The starting design is an antibody Fv modelled against a largely helical surface of a contact-dependent growth inhibition system immunity protein from Nocardioides.

Target sequence: MERARSDMPPTPEKTPALCQFLGAYLHQDWPIEFDDEWAALDRFIEESAELASHLPIEIESALGEHHAESDLRAFLVAQGCNYVPDPDKGGYRGWLTEIARRVEATLARDNRS

Starting design: VH: EVQLVQSGAEVKKPGASVKVSCKASGYDFTKYLMYWVRQAPGQGLEWIGEIFLLLNDTNFNEKFKSRATLTVDTSTSTAYLELSSLRSEDTAVYYCARLRDKDYWGQGTLVTVSS VL: DIQMTQSPSSLSASVGDRVTITCKASQNVGKNVAWFQQKPGKAPKGLIRSASKLQSGVPSRFSGSGSGTDFTLTISSLQPEDFATYYCQQYRDRPATFGQGTKVEIK

The predicted pose of the binder on its target:
Amino acid sequence: MERARSDMPPTPEKTPALCQFLGAYLHQDWPIEFDDEWAALDRFIEESAELASHLPIEIESALGEHHAESDLRAFLVAQGCNYVPDPDKGGYRGWLTEIARRVEATLARDNRS
Amino acid sequence: EVQLVQSGAEVKKPGASVKVSCKASGYDFTKYLMYWVRQAPGQGLEWIGEIFLLLNDTNFNEKFKSRATLTVDTSTSTAYLELSSLRSEDTAVYYCARLRDKDYWGQGTLVTVSS
Amino acid sequence: DIQMTQSPSSLSASVGDRVTITCKASQNVGKNVAWFQQKPGKAPKGLIRSASKLQSGVPSRFSGSGSGTDFTLTISSLQPEDFATYYCQQYRDRPATFGQGTKVEIK
């Protein structure tokens, strides 16, 4: 039997920006802190622009590795995601695509606030 | 140096189609969002749509969704906007743009639709 | 669609004047507002992104402020080369709508 080593659970090193965003900003109590998921993303970009700039590439990789909505949900929930996208508006795939687009549209390379 | 170079002016009749090209150079064309914007004579700017090649994602202003197509040729780093069923109110200068920490705009393509 | 309403539609000012242009969004757009300058016959030029972040190479006399629904572009000391039309744009939601423009004329 494979022993319980450090490589059994998913690690944030593959998707550190996603892991930080989902776990720290879209945590279980996120609706108390943020009016919507986009306010959460805006805060992440403001506080950690360099890390947030990796989101488009991490999302491309995640979408390439996880095709079914149930696989995407499992992957994201494992990283602490408590936001549930509207399945009629593209589900998790559509939501991740929109995150990447918004990061690309708003980042000026410069993390000045 | 980043450049966006567009195709030349077009004159079309109502009901025809037009295909405007935008050739990108000086950056990795496949990594960034590209916008398409138009401006009718004497009027303001109107957002047509966007393409984000990284995720193969294309979105249109609902006004154009049934008549507009965005395509790319990655081997030539060229994007194309095609607008069909042209009407006189489609007369405008059409722009492609990459809008980041520094803006890059194409020089514009005048499309004139007249009977 | 989120509507962006600029005020005024046009203005005349002298070299050295402080010019203020406002833009109001029909919904909360956070800080996802950009400002553009356009001279006759030219493509637009980006001035401000994220409501207040000056774009590279843009003179420091340009500044932006605002959040939510109310946004302002200020030119602290108008120069002859600032004769242009100015547009705000929201990019929070699609379509990424522009304001109708403000024409600045130099007296």

Residues are numbered sequentially along each chain, not by an antibody scheme. Heavy-chain CDR-H2 lays F52, L54 and L55 across the target helices bearing P56 to E60 and T97 to E104, while CDR-H3 reaches the target loop at A108 and R109. Light-chain CDR-L3 forms salt bridges with target D42, E98 and R102. All structures and outcomes here are computed rather than measured, with each effect judged by comparing predicted interfaces.

What does heavy-chain L33A do to the starting design? It is predicted to be severely damaging. The leucine, in CDR-H1, rests against target R101 and E104, and its backbone hydrogen-bonds to E104. With alanine, the antibody can no longer be placed reliably on the target, perhaps because a methyl group leaves too much space unfilled.

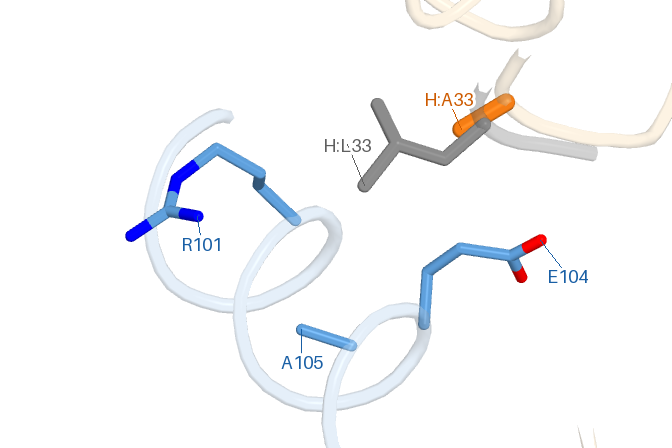
Heavy-chain L33A is shown near target R101, E104 and A105, with the old side chain gray, the new one orange and target residues blue. Throughout, dashed lines are the polar contacts of just the one model drawn; the text goes by what most predictions agree on, which may be fewer bonds.

How does light-chain R92M, in CDR-L3, fare? The prediction is that it does severe damage. The arginine forms a salt bridge with target D42 and a backbone hydrogen bond to target R102, whose like charge lies close by. Methionine yields no dependable model of the complex, suggesting that the salt bridge is worth more than any relief from repulsion.

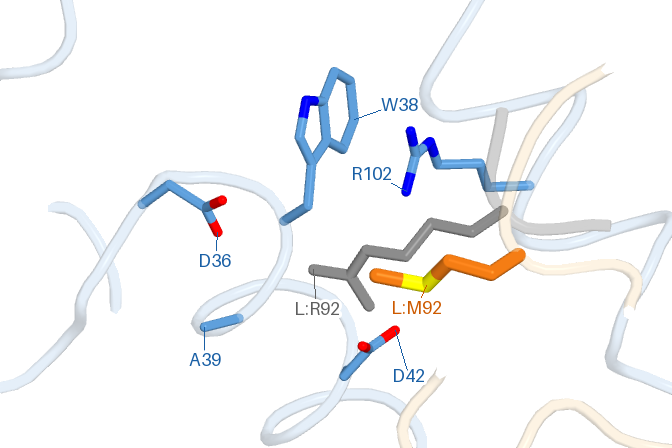
Light-chain R92M is shown with target D36, W38, A39, D42 and R102.

What follows from light-chain K53T in CDR-L2? This mutation is also predicted to be highly damaging. The lysine only grazes target D110, yet with threonine the antibody's position becomes uncertain. The contacts do not explain so large an effect.

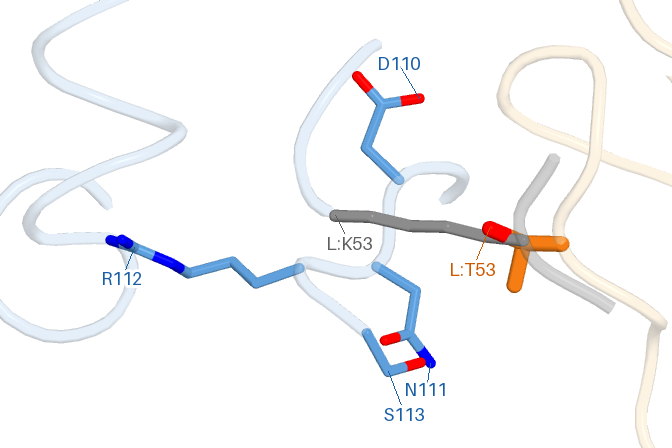
Light-chain K53T appears beside target D110, N111, R112 and S113.

What about light-chain S50W, in the same loop? It is predicted to be advantageous, and the variant becomes the current lead. Serine scarcely reaches target T106, whereas tryptophan lies against D42, I45 and T106 and hydrogen-bonds to E46. The broad indole probably helps by covering helix surface while offering its NH to a carboxylate.

Elsewhere, light-chain N32 gains a hydrogen bond to target D42, and heavy-chain E50 settles against target R101. Heavy-chain Y32 loses its packing with target E104, heavy-chain L33 its hydrogen bond to that residue, and heavy-chain L55 its contact with target I59.

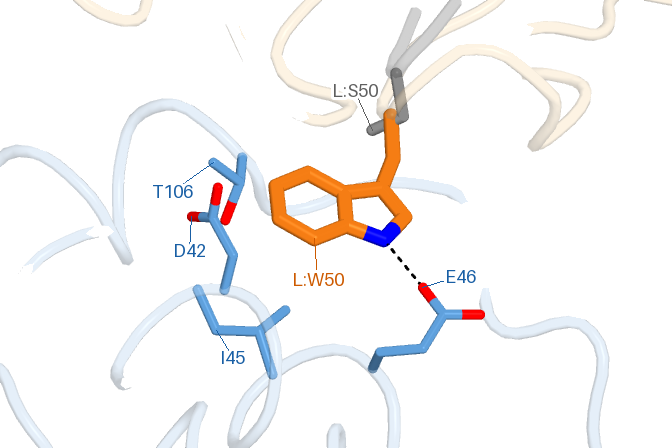
Light-chain S50W is shown with target D42, I45, E46 and T106.

With that tryptophan carried forward, what does light-chain K31Y do? Severe damage is predicted. The CDR-L1 lysine leans on target E46 and forms a salt bridge with it. Tyrosine cannot supply the positive charge, which may be why no convincing arrangement of the complex emerges.

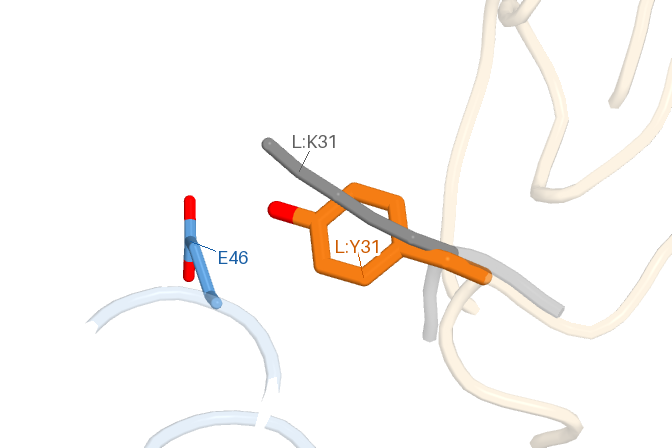
Light-chain K31Y appears next to target E46.

How does the current lead respond to heavy-chain Y35Q? The mutation is predicted to be damaging. This CDR-H1 tyrosine just brushes target A105, and glutamine keeps no consistent contact with the target, although light-chain R94 gains packing against target R101. So little direct contact is lost that the cause is unclear, though the ring may support neighbouring antibody loops.

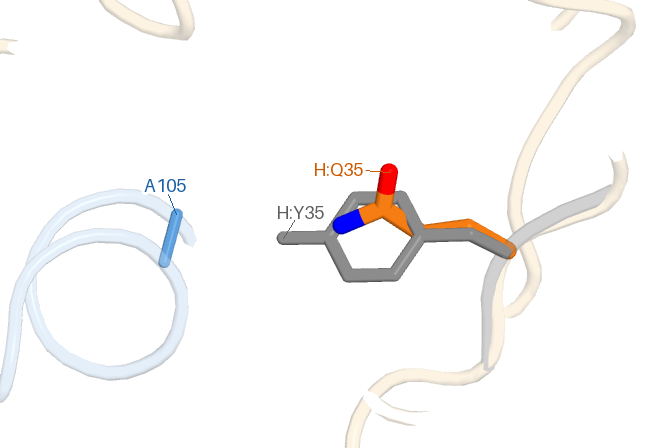
Heavy-chain Y35Q is shown near target A105.

What is the effect of light-chain W50A? It is predicted to be damaging. Alanine retains none of the tryptophan's contacts with target D42, I45, E46 and T106. Hydrogen bonds from light-chain N32 to target D42 and from light-chain framework R49 to the backbone of target A105 also disappear, so the ring seems to steady its neighbours too.

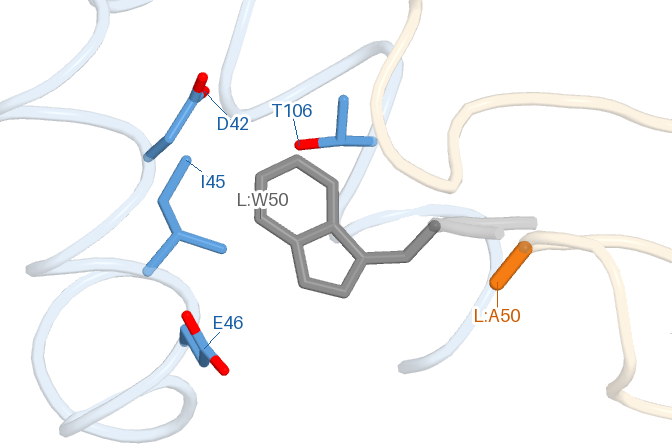
Light-chain W50A is drawn with target D42, I45, E46 and T106.

Turning to CDR-H3, what does heavy-chain D101V bring? It is predicted to be strongly damaging. The aspartate sits against target A108 and R109, and the valine variant has no trustworthy placement. A branched, nonpolar side chain may be a poor partner for a loop with exposed polar groups.

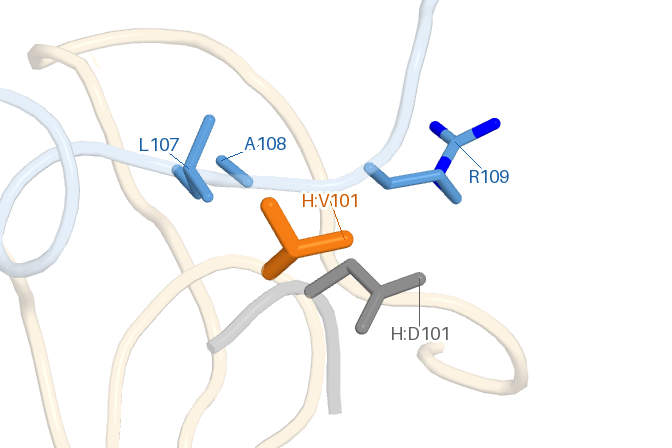
Heavy-chain D101V is laid onto the earlier design's pose, beside target L107, A108 and R109.

How does heavy-chain L55S compare with the current lead? The predicted effect is severely damaging. In CDR-H2, the leucine touches both target E60 and T97, spanning two helices. Serine is short and polar and probably cannot fill that space, and the modelled complex becomes unreliable.

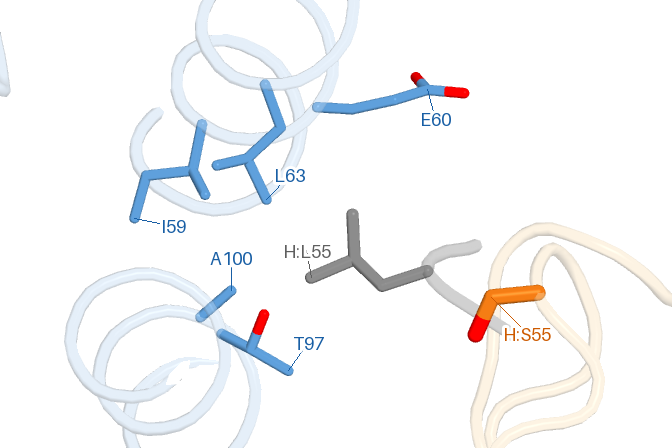
Heavy-chain L55S is overlaid on the earlier design's pose, with target I59, E60, L63, T97 and A100.

What happens with light-chain Y91L in CDR-L3? It is predicted to be tolerated, leaving the design about level with the current lead. Tyrosine nestles against target A105 and T106, while leucine makes only glancing contact with those residues and R101. The aromatic ring appears dispensable at this stage, but the mutation offers no gain and is not kept.

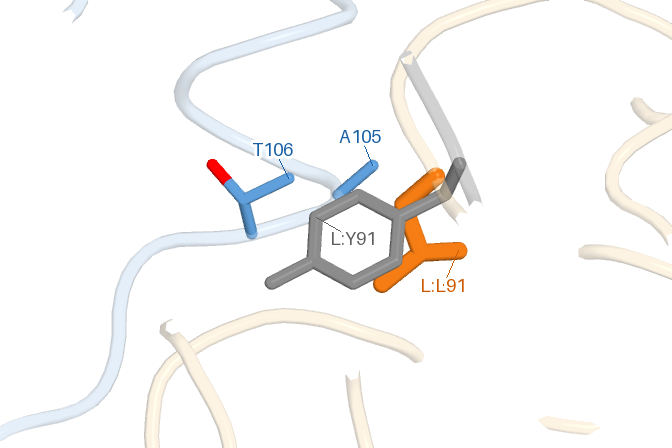
Light-chain Y91L is shown with target A105 and T106.

What comes of heavy-chain E50A in CDR-H2? This trial is predicted to be highly damaging. The glutamate lies against target R101 and forms a salt bridge with it. Alanine removes both charge and reach, either of which could explain why the antibody finds no well-defined position.

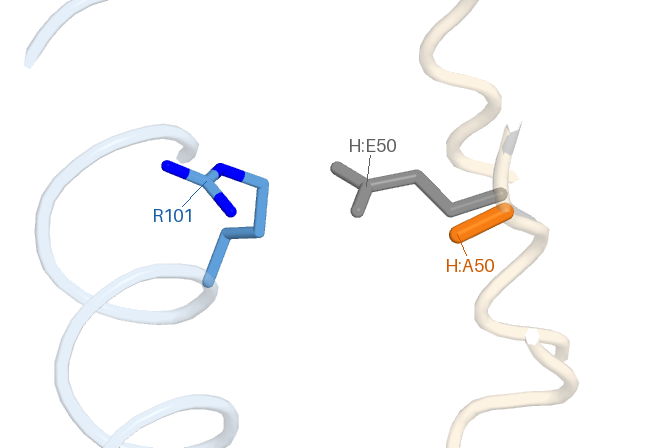
Heavy-chain E50A is laid onto the earlier design's pose, near target R101.

What does heavy-chain R100L do in CDR-H3? It is predicted to be severely damaging. The arginine pairs with target E104 in a salt bridge, and with leucine no credible complex is modelled. A likely reason is that leucine gives up this interaction and has no polar group to offer in exchange.

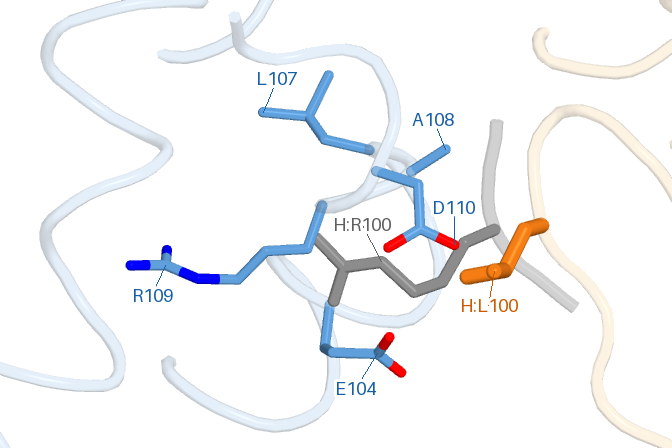
Heavy-chain R100L appears with target E104, L107, A108, R109 and D110.

And what does heavy-chain R100S do? It is predicted to be advantageous and joins light-chain S50W in the current lead. The salt bridge goes here too, but serine hydrogen-bonds to the backbone of target E104 and L107. Its small size and hydroxyl plausibly let CDR-H3 approach the end of the helix, where backbone groups are free to take partners.

The surrounding contacts shift as well. Heavy-chain K31 gains a backbone hydrogen bond to target R109, heavy-chain Y32 meets the same arginine, and heavy-chain D101 meets target L107. Meanwhile, target R101 loses its packing with heavy-chain L33 and E50, along with its salt bridge to the latter.

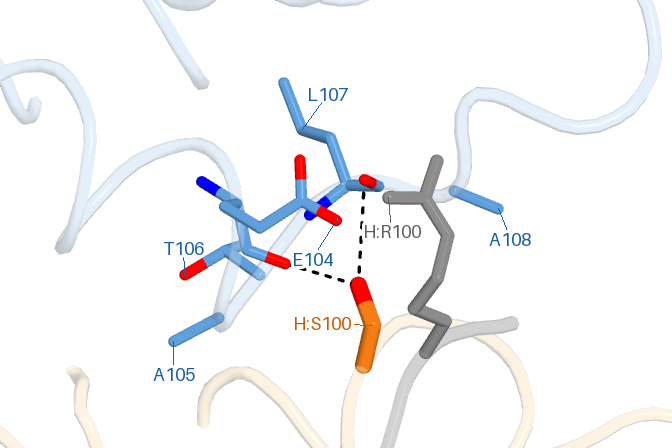
Heavy-chain R100S is shown with target E104, A105, T106, L107 and A108.

Next to that serine, how does heavy-chain D101N fare? The prediction is advantageous, and the mutation is carried forward. Aspartate rests against target L107 and A108. Asparagine keeps the L107 contact and hydrogen-bonds to the backbone of A108, while its own backbone bonds to that of target T106. An amide can donate hydrogen bonds, unlike a carboxylate or the valine tried earlier, which probably suits this stretch.

Heavy-chain S100 also gains a bond to the backbone of target T106, and heavy-chain Y32 gains contact with target A108, while heavy-chain K31 loses its bond to target R109.

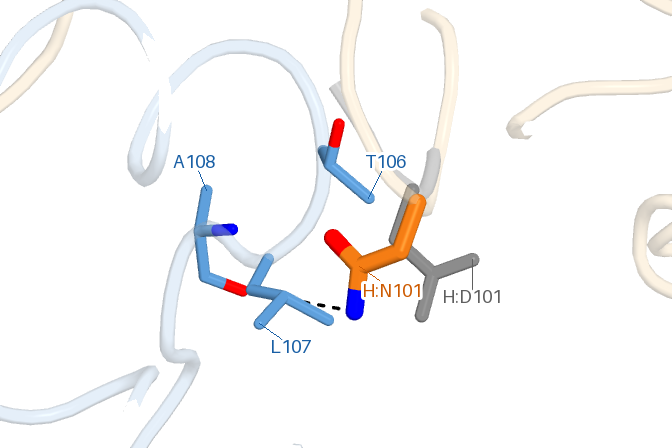
Heavy-chain D101N is drawn beside target T106, L107 and A108.

What is the result of light-chain Y91W? It is predicted to be severely damaging. In the current lead, the tyrosine lies against target A105, hydrogen-bonds to T106 and uses its backbone to bond to R101. Tryptophan leaves the antibody without a reliable placement. Since leucine is tolerated, albeit in an earlier lead, excess bulk is a plausible cause.

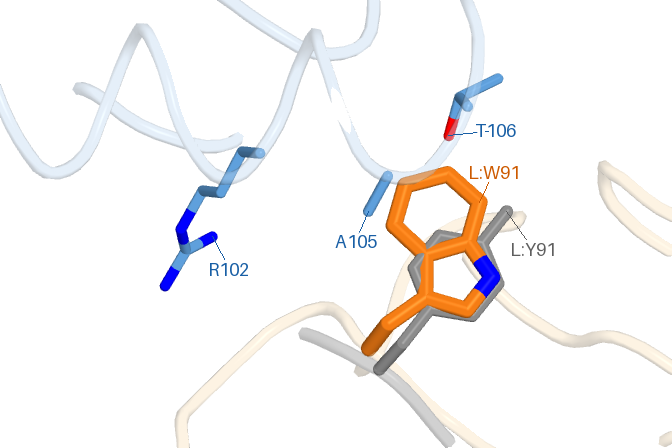
Light-chain Y91W is overlaid on the earlier design's pose, with target R102, A105 and T106.

What does light-chain W50S, a return to the starting residue, do now? The reversion is predicted to be damaging. The tryptophan's contacts with target D42, I45, E46 and T106 shrink to a faint touch on T106. Heavy-chain S100 and light-chain Y91 also lose their hydrogen bonds to target T106, suggesting that the ring still supports the interface after the changes in CDR-H3.

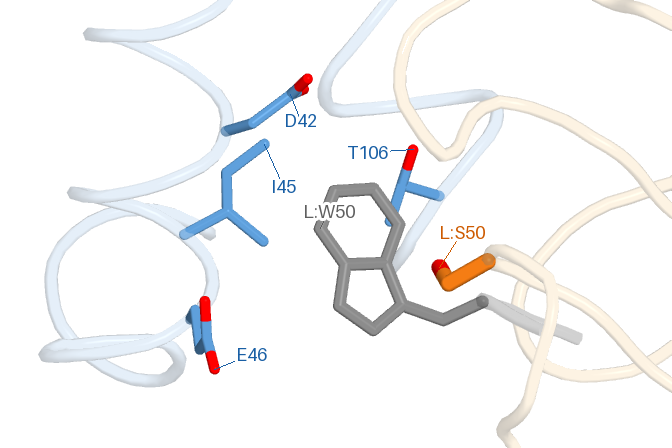
Light-chain W50S appears with target D42, I45, E46 and T106.

How does heavy-chain S100V turn out? It is predicted to be strongly damaging. Serine by now hydrogen-bonds to the backbone of target E104, T106, L107 and A108, whereas valine merely rests against L107. Together with the leucine result, this points to a need for a polar side chain here.

Heavy-chain N101 also loses its backbone bond to target T106, and heavy-chain Y32 its packing with target A108 and its bond to the R109 backbone. New contacts from heavy-chain K31, L33 and N101 to target R109, A105 and A108, respectively, do not compensate.

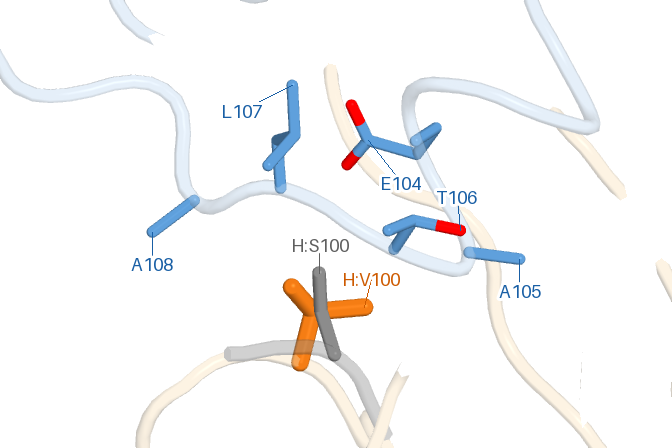
Heavy-chain S100V is shown with target E104, A105, T106, L107 and A108.

What effect does heavy-chain L33R have? Severe damage is predicted. The leucine now only skims target R101, E104 and A105, yet arginine leaves the complex poorly defined. Such light contacts explain little, but since alanine is also damaging, the site may need a medium-sized hydrophobic residue to hold its shape.

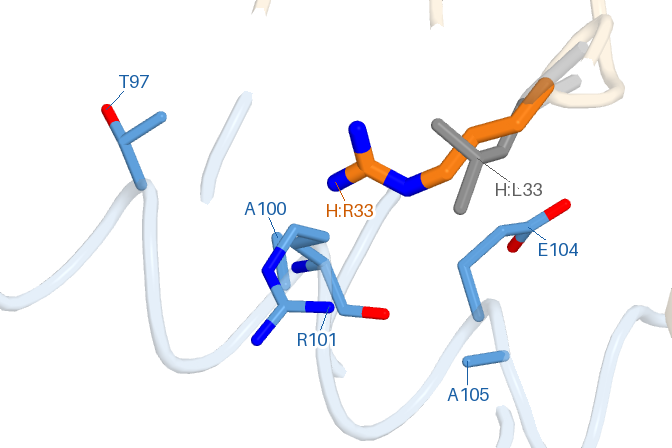
Heavy-chain L33R is laid onto the earlier design's pose, with target T97, A100, R101, E104 and A105.

The best design overall combines light-chain S50W with heavy-chain R100S and D101N. It is predicted to be far better than the start, and its interface is modelled with confidence.

Final design: VH: EVQLVQSGAEVKKPGASVKVSCKASGYDFTKYLMYWVRQAPGQGLEWIGEIFLLLNDTNFNEKFKSRATLTVDTSTSTAYLELSSLRSEDTAVYYCARLSNKDYWGQGTLVTVSS VL: DIQMTQSPSSLSASVGDRVTITCKASQNVGKNVAWFQQKPGKAPKGLIRWASKLQSGVPSRFSGSGSGTDFTLTISSLQPEDFATYYCQQYRDRPATFGQGTKVEIK

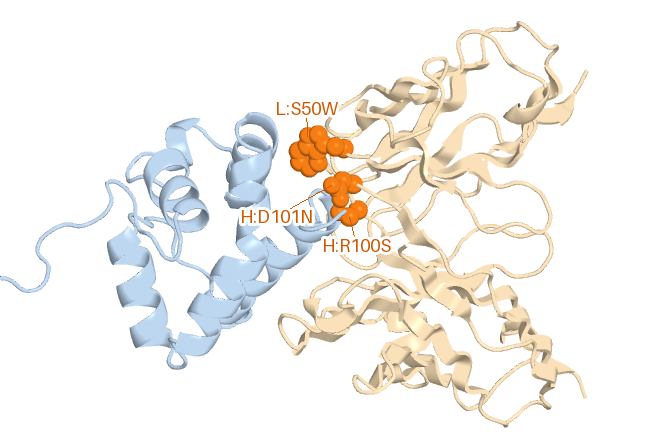
The whole final complex is shown with the target pale blue, the binder pale orange and the side chains that differ from the start as orange spheres.

Against this target, the predictions favor compact hydrogen-bonding side chains along the backbone from E104 to A108, where a helix gives way to a loop. Heavy-chain S100 and N101 fill that role. At the target patch of D42, I45, E46 and T106, they favor a large aromatic with a hydrogen-bond donor, light-chain W50, over serine or alanine.

They also favor keeping hydrophobic bulk at heavy-chain L33 and L55. Heavy-chain F52 and L54 add packing against the target helices, though neither is tested. Positive charge is preferred at light-chain K31, opposite target E46. Light-chain R92 and heavy-chain E50 appear worth keeping, although their original salt bridges are absent from the final model, as do light-chain K53 and heavy-chain Y35, despite scant contact.

The changes to avoid, by these predictions, are nonpolar residues at heavy-chain 100 and 101, neutral replacements for those charged residues, and shrinking heavy-chain L33 or L55. Added size is not favored everywhere either: arginine is a poor choice at heavy-chain 33, and light-chain 91 accepts tyrosine or leucine but disfavors tryptophan.